Engineer: The target is a bacterial protein containing an N-acetyltransferase domain, and the binder is a nanobody, numbered sequentially along its chain.

Target sequence: MQKVYETCPVLENEKFILRLIQKEDAGELLKVYSDEKAVPFFNSDNCHGADFHFTTMEEMEGTVKGWLLEYENGGFVRWSVLDKATGEAVGTIELFHRNGKDYFNDCGILRLDLRSDYEEKGPIAEILGIITEPAFELFECSMIATKAISPAEKRRDALKETGYCLTEEKVIGHDGSEYGDYWVCRKSS

Starting nanobody: QVQLVESGGGSVQPGGSLRLSCVVSGYFFYLFAAGWFRQVPGKGLEWVSGIIVRNGKTYYADSVKGRFTISQDNAKNTVYLQMNSLKPEDTAMYYCAATFSASDPPAGIFYWGKGTQVTVSS

Backbone model:
């Protein structure tokens, strides 16, 4: 189990703080996961038609508790993304070390969920700039991958700016389903 | 630690019915999703059905739509698969799976049962 599961680091720049998700974030995170403009950009691979559209506090609170259980079990880390100017939680980052039988073996899989008013090149590039380089050591990987569908043009622009490249390689799900639109960043020597 | 225990498998004639159960020990209320996969020997896993635990919304593979029904009983920490109009091609080992994450990507973290055998033959 990686050291990140013993103590989750706080990571930050001048505009954003990334810290482990906490129960008190649920109210502000409901604004993220109930945001109908944002939901289509949330990665739903391997979810077989389910999405991440949460519309009640009960649903959001239960989800945060489940995310904390995954941290306790070493499954993944979920950071809340806090805007320093407002103090609000405006999204989350999920990261884990993936073991697979495809191109994305020993890869850090990064998911970034943002409220739609933060789905902009600038904010996305700032947030990726905080997390990408530390993630290589934290998750013991030499490659980080994240999904950005073709309609997510602003996210794709931010990915290009921060050193990610689109790959034609597919992530292979549990049932052999193939998922594309992944962007990869490799650790610098 | 989450543990999943399947039951209800068995042998049945074509056109028959079976009901599978999956009891989840610990943390059922915090699950994002639970569901069923199946495997024919020598083939890969096939996703069958899923349920979003918190809102009860259900999803089905095309091969089972209209014949299978997934449901849950939160008081018993149990997910069910009612299988009607069974066909020989439904013969497989059936596995219960669950996850706490709304955001698990394709090799995301699932907790798995040991499976229960379903056999459909004359």
């Amino acid at each position: 189990m990686q050291k990140v599961y013993e103590t989750c680091p706080v990571l930050e720049n001048e505009k954003f703080i990334l810290r482990l998700i906490q129960k008190e974030d649920a109210g502000e995170l409901l604004k993220v996961y109930s945001d109908e403009k944002a939901v289509p950009f949330f990665n739903s691979d391997n979810c077989h038609g389910a999405d991440f559209h949460f519309t009640t506090m009960e649903e959001m609170e239960g989800t945060v508790k489940g995310w904390l259980l995954e941290y306790e079990n070493g499954g993944f880390v979920r950071w809340s993304v806090l805007d320093k100017a407002t103090g609000e939680a405006v999204g989350t980052i999920e990261l884990f070390h993936r073991n697979g039988k495809d191109y994305f073996n020993d890869c850090g899989i990064l998911r970034l969920d943002l409220r739609s008013d933060y789905e902009e090149k600038g904010p996305i590039a700032e947030i990726l700039g905080i997390i990408t380089e530390p993630a290589f050591e934290l998750f013991e990987c030499s490659m980080i991958a994240t999904k950005a569908i073709s309609p997510a043009e602003k996210r794709r622009d931010a990915l290009k700016e921060t050193g990610y490249c689109l790959t034609e390689e597919k992530v292979i799900g549990h049932d052999g389903s193939e998922y594309g639109d992944y962007w990869v960043c490799r650790k610098s020597s | 630690q989450v543990q999943l225990v399947e039951s209800g498998g068995g042998s049945v004639q074509p056109g028959g019915s079976l009901r599978l159960s999956c009891v989840v020990s610990g943390y059922f209320f915090y699950l994002f999703a639970a569901g069923w996969f199946r495997q024919v020997p020598g083939k890969g896993l096939e996703w069958v059905s899923g349920i979003i635990v918190r809102n009860g919304k259900t999803y089905y593979a095309d091969s089972v739509k209209g014949r299978f029904t997934i449901s849950q009983d939160n008081a018993k920490n149990t997910v069910y698969l009612q299988m009607n109009s069974l066909k020989p091609e439904d013969t497989a080992m059936y596995y219960c799976a669950a996850t706490f994450s709304a955001s698990d990507p394709p090799a995301g973290i699932f907790y798995w049962g040991k499976g229960t055998q379903v056999t459909v033959s004359s």

What is the site like?

Analyst: It spans a helix carrying target E59 and L69, loops bearing F52 and H174, and strands carrying F76 and F96. All structures and changes in binding here are computed predictions, not measurements. Each trial modifies the reference, meaning the best design so far.

Engineer: What happens with R to Y at position 54 and F to H at position 110?

Analyst: The pair is predicted to be severely damaging. In the reference, binder R54 in CDR2 lies against target E59 and G62 and hydrogen-bonds to the E59 backbone, while binder F110 in CDR3 meets target H174. The variant cannot be placed reliably, and neither mutation can be blamed individually.

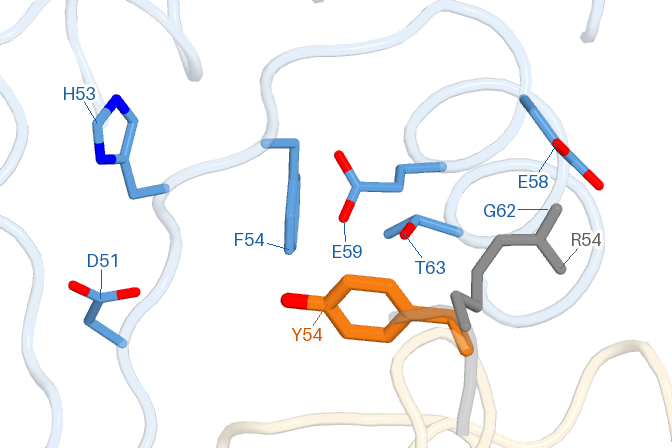
R to Y at position 54, with the old side chain gray, the new one orange, and target residues including E59 and G62 blue. These views use one predicted model apiece and draw its polar contacts as dashes; the text goes by what most predictions agree on, which may be fewer bonds.

Engineer: And F to Y at position 29, Y to H at 30 and N to D at 55?

Analyst: These are predicted to be very damaging, with no dependable pose. Binder F29 and N55 only graze target E58 and E59 respectively, whereas Y30 in CDR1 rests on target K65 and L69. A smaller ring there, or an acid near target E59, could be responsible.

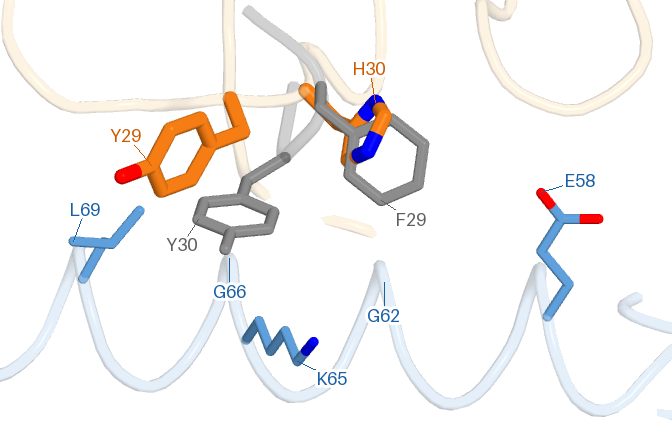
Y to H at position 30 and F to Y at 29, overlaid on the earlier pose beside target E58, K65 and L69.

Engineer: What about A to W at position 107?

Analyst: That alone is predicted to be highly damaging. This CDR3 alanine just brushes target R98, and with tryptophan the binding arrangement becomes uncertain. There may be no room for so large a ring.

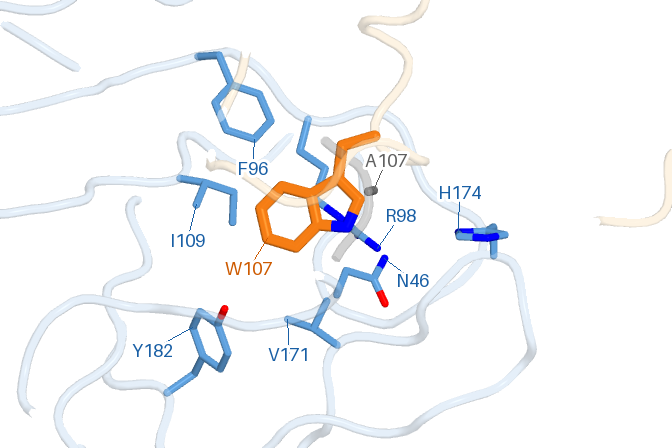
A to W at position 107, near target N46, R98 and H174.

Engineer: How about N to K at position 55 with S to D at 101?

Analyst: The combination is predicted to be advantageous and becomes the reference. Binder K55 in CDR2 leans on target E59, which asparagine hardly reaches, and hydrogen-bonds to the backbone of target H53. In CDR3, D101 keeps serine's contact with target F76 and trades a hydrogen bond to target E94 for a salt bridge with R78. The gains apparently outweigh the nearby like charge of E94 and a lost contact between binder P105 and target F96.

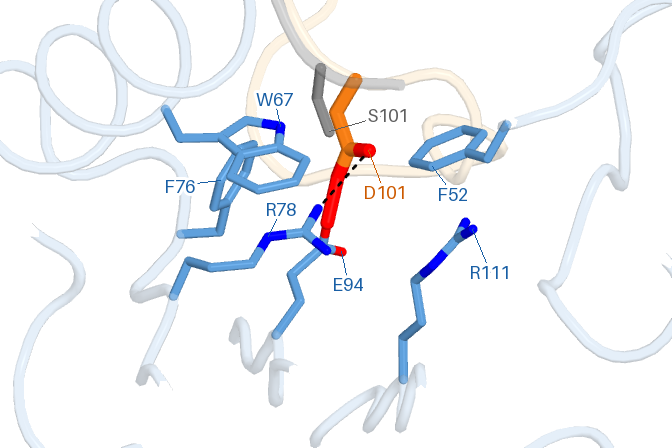
S to D at position 101, among target F76, R78 and E94.

Engineer: What does R to I at position 54 do?

Analyst: It is predicted to be damaging. Binder R54 now touches target E59, G62 and T63, hydrogen-bonding to T63 and the E59 backbone. Isoleucine retains only packing against E59, suggesting that arginine's reach and hydrogen-bond donors suit this helix.

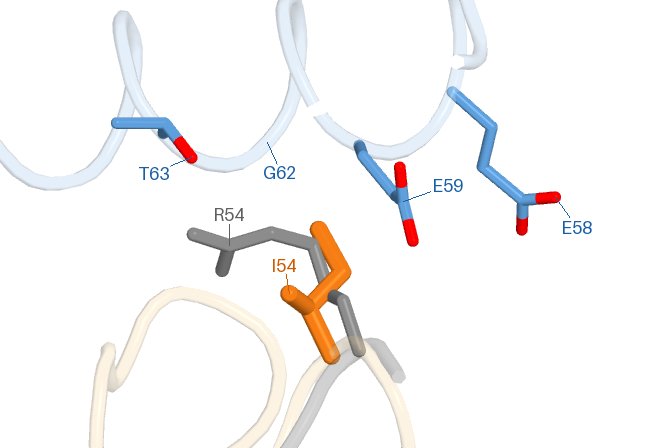
R to I at position 54, beside target E59, G62 and T63.

Engineer: Suppose the mutations are Y to L at position 30, R to L at 54 and S to Y at 103?

Analyst: Together they are predicted to be severely damaging. In the reference, binder Y30 covers target G62, K65 and L69, and S103 in CDR3 sits against target R111. Leucine cannot make the side-chain hydrogen bonds of binder R54, and tyrosine might crowd position 103, but without a trustworthy pose these remain guesses at the cause.

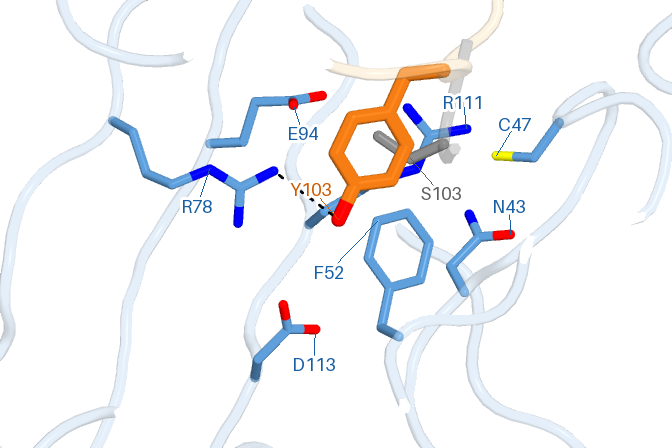
S to Y at position 103, near target F52, E94 and R111.

Engineer: And Y to F at position 30, D to Y at 101 and P to V at 106?

Analyst: This trial is predicted to be very damaging. It removes the hydroxyl of binder Y30, the charge that pairs with target R78, and a proline lying against target R98 and V171. No reliable complex emerges to show which matters.

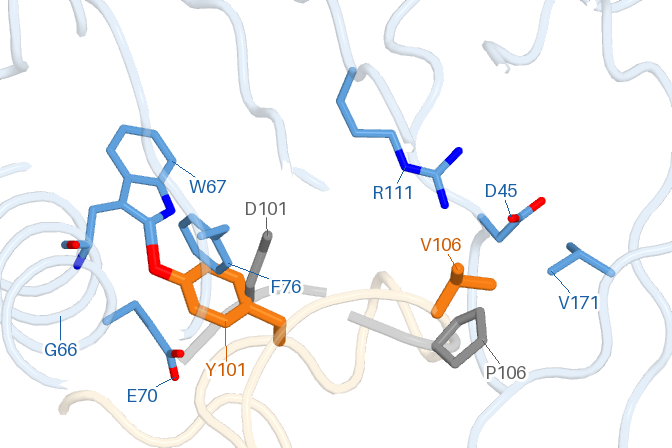
D to Y at position 101 and P to V at 106, with target W67, F76 and V171.

Engineer: What comes of A to P at position 102?

Analyst: Proline is predicted to be highly damaging. Binder A102 nestles against target F52, while the variant has no convincing placement. Proline restricts the backbone and removes its amide hydrogen, which may distort this part of CDR3.

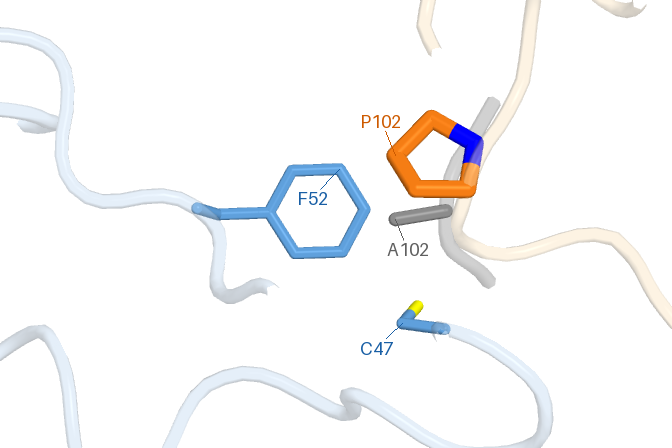
A to P at position 102, beside target C47 and F52.

Engineer: How do I to E at position 52, D to S at 104 and P to G at 106 fare?

Analyst: They are predicted to be advantageous, and all three enter the reference. Binder D104 only skims target N46 and H174, whereas S104 hydrogen-bonds to target N43 and contacts F96. Binder G106 gives up proline's packing with target R98 and V171. In CDR2, E52 keeps isoleucine's contact with target A50 but approaches the like charge of D51. Elsewhere, binder F32 gains target A50 and binder W47 gains target D175. The serine looks helpful, but its contribution is not isolated.

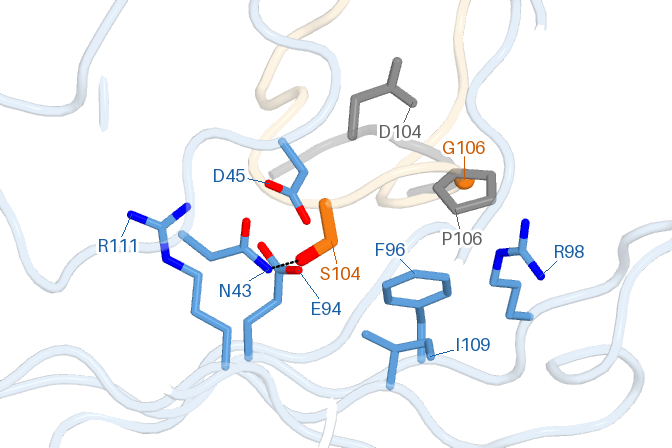
P to G at position 106 and D to S at 104, with target N43, F96 and R98.

Engineer: What about D to S at position 101 with P to D at 105?

Analyst: That is predicted to be tolerated, with binding about unchanged, so the reference stays. Binder S101 still meets target F76, but loses F52 and replaces the R78 salt bridge with a hydrogen bond. Binder P105 rests against target D45 and N46 and makes a backbone hydrogen bond to R98; aspartate makes only glancing contacts. Binder S103 also loses target F52 and R111.

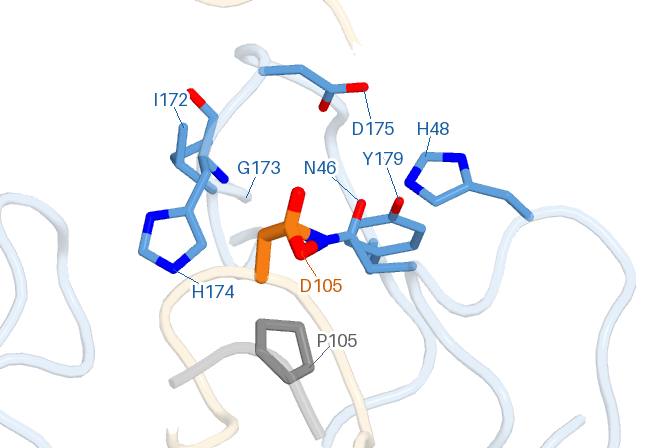
P to D at position 105, near target N46, H174 and D175.

Engineer: And P to D at position 105 by itself?

Analyst: Alone it is predicted to be advantageous, and it is carried forward. Local contacts do not explain this, since proline's interactions give way to faint ones with target D45, N46, F96 and Y182. Binder W47 loses target D175, though binder E52 no longer sits close to target D51, possibly easing repulsion. Comparison with the previous trial favors aspartate over serine at 101.

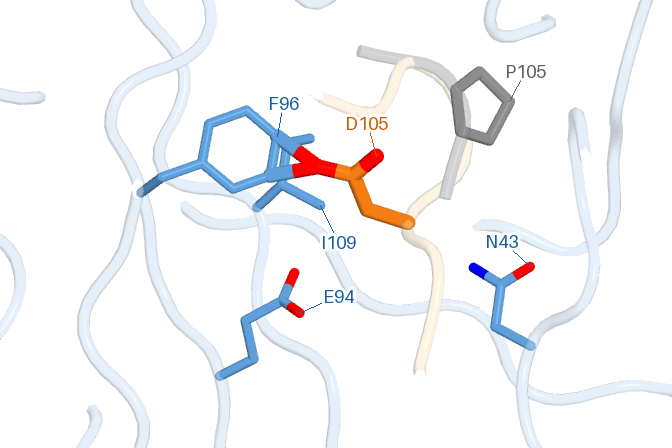
P to D at position 105, with the old binder overlaid on the new pose near target N43, E94 and F96.

Engineer: What follows from D to V at position 101, G to T at 108 and I to Y at 109?

Analyst: The set is predicted to be severely damaging and leaves the pose unresolved. Valine cannot form the salt bridge to target R78. Binder G108 has no consistent target contact and binder I109 touches target F96, so extra bulk at either might also disturb CDR3.

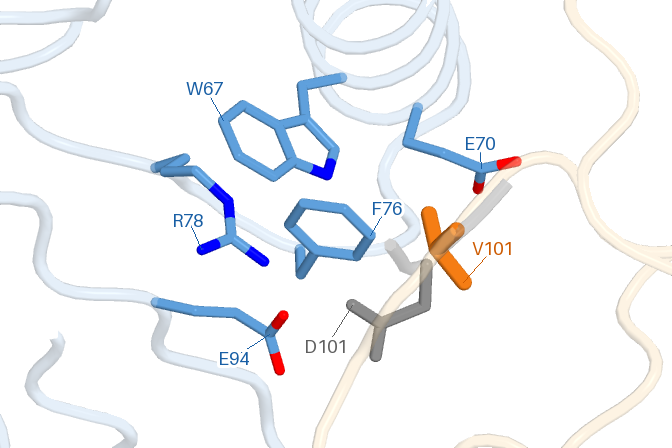
D to V at position 101, among target F76, R78 and E94.

Engineer: How about K to N at position 55 and A to G at 107?

Analyst: They are predicted to be damaging. Binder K55 by now forms a salt bridge with target D51, besides its H53 and E59 contacts; asparagine offers only a hydrogen bond to E59. Glycine loses the packing of binder A107 against target R98. Either loss could matter.

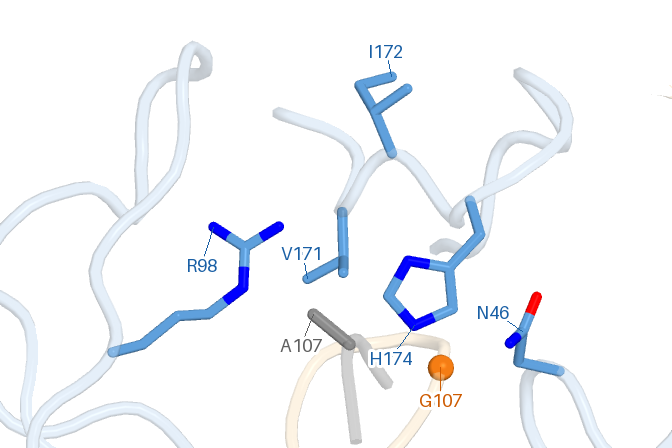
A to G at position 107, near target N46, R98 and H174.

Engineer: And Y to N at position 27, F to T at 100 and D to Y at 101?

Analyst: This is predicted to be very damaging. Target L69 loses contact with binder positions 27 and 100, and with the unchanged Y30, which also leaves target G62. Binder T100 gains a hydrogen bond to target E70, and binder Y101 meets target F52, W67 and F76, but the R78 salt bridge is gone. Binder R54 also loses its bond to the target backbone. The new contacts seem a poor exchange for aromatic cover and charge pairing.

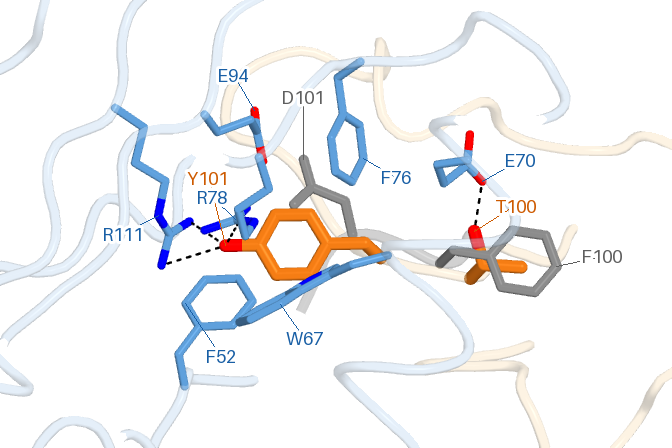
D to Y at position 101 and F to T at 100, with target W67, E70, F76 and R78.

Engineer: What about F to R at position 29 with F to I at 100?

Analyst: The pair is predicted to be damaging. Binder R29 turns packing against target E58 into a salt bridge, but binder I100 keeps only target G66 and E70, losing L69. Binder R54 loses its bond to the target E59 backbone, binder I109 leaves target F96, and binder E52 nears target D51 again. The added salt bridge apparently cannot compensate.

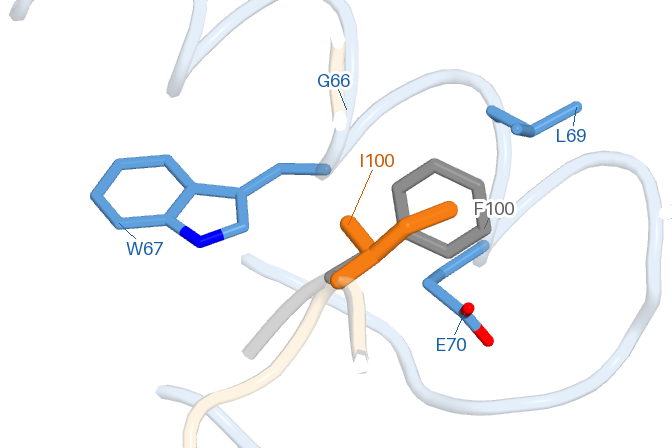
F to I at position 100, beside target G66, L69 and E70.

Engineer: Which design is best overall?

Analyst: The one carrying E52, K55, D101, S104, D105 and G106. It is predicted to bind far better than the start, with a confidently modelled interface.

Its sequence: QVQLVESGGGSVQPGGSLRLSCVVSGYFFYLFAAGWFRQVPGKGLEWVSGIEVRKGKTYYADSVKGRFTISQDNAKNTVYLQMNSLKPEDTAMYYCAATFDASSDGAGIFYWGKGTQVTVSS

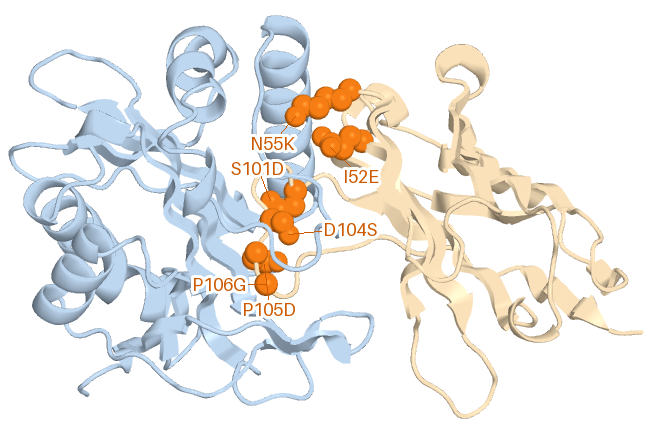
The whole final complex, with the target pale blue, the binder pale orange and side chains differing from the start as orange spheres.

Engineer: So what does this target want from a binder?

Analyst: The predictions favor aromatic side chains at binder positions 27, 30 and 100 around target L69, with binder F32 against target F52 and binder F37, F110 and W112 around target H174. They favor long, positive hydrogen-bond donors at binder positions 54 and 55, and aspartate at 101 facing target R78. Alanine suits 102 and 107, and aspartate beats proline at 105, while E52, S104 and G106 are supported only as a group. They argue against isoleucine at 54, proline at 102 and tryptophan at 107. Less certainly, since those mutations come in combinations, they also discourage hydrophobic replacements at 101 and removing the rings around target L69.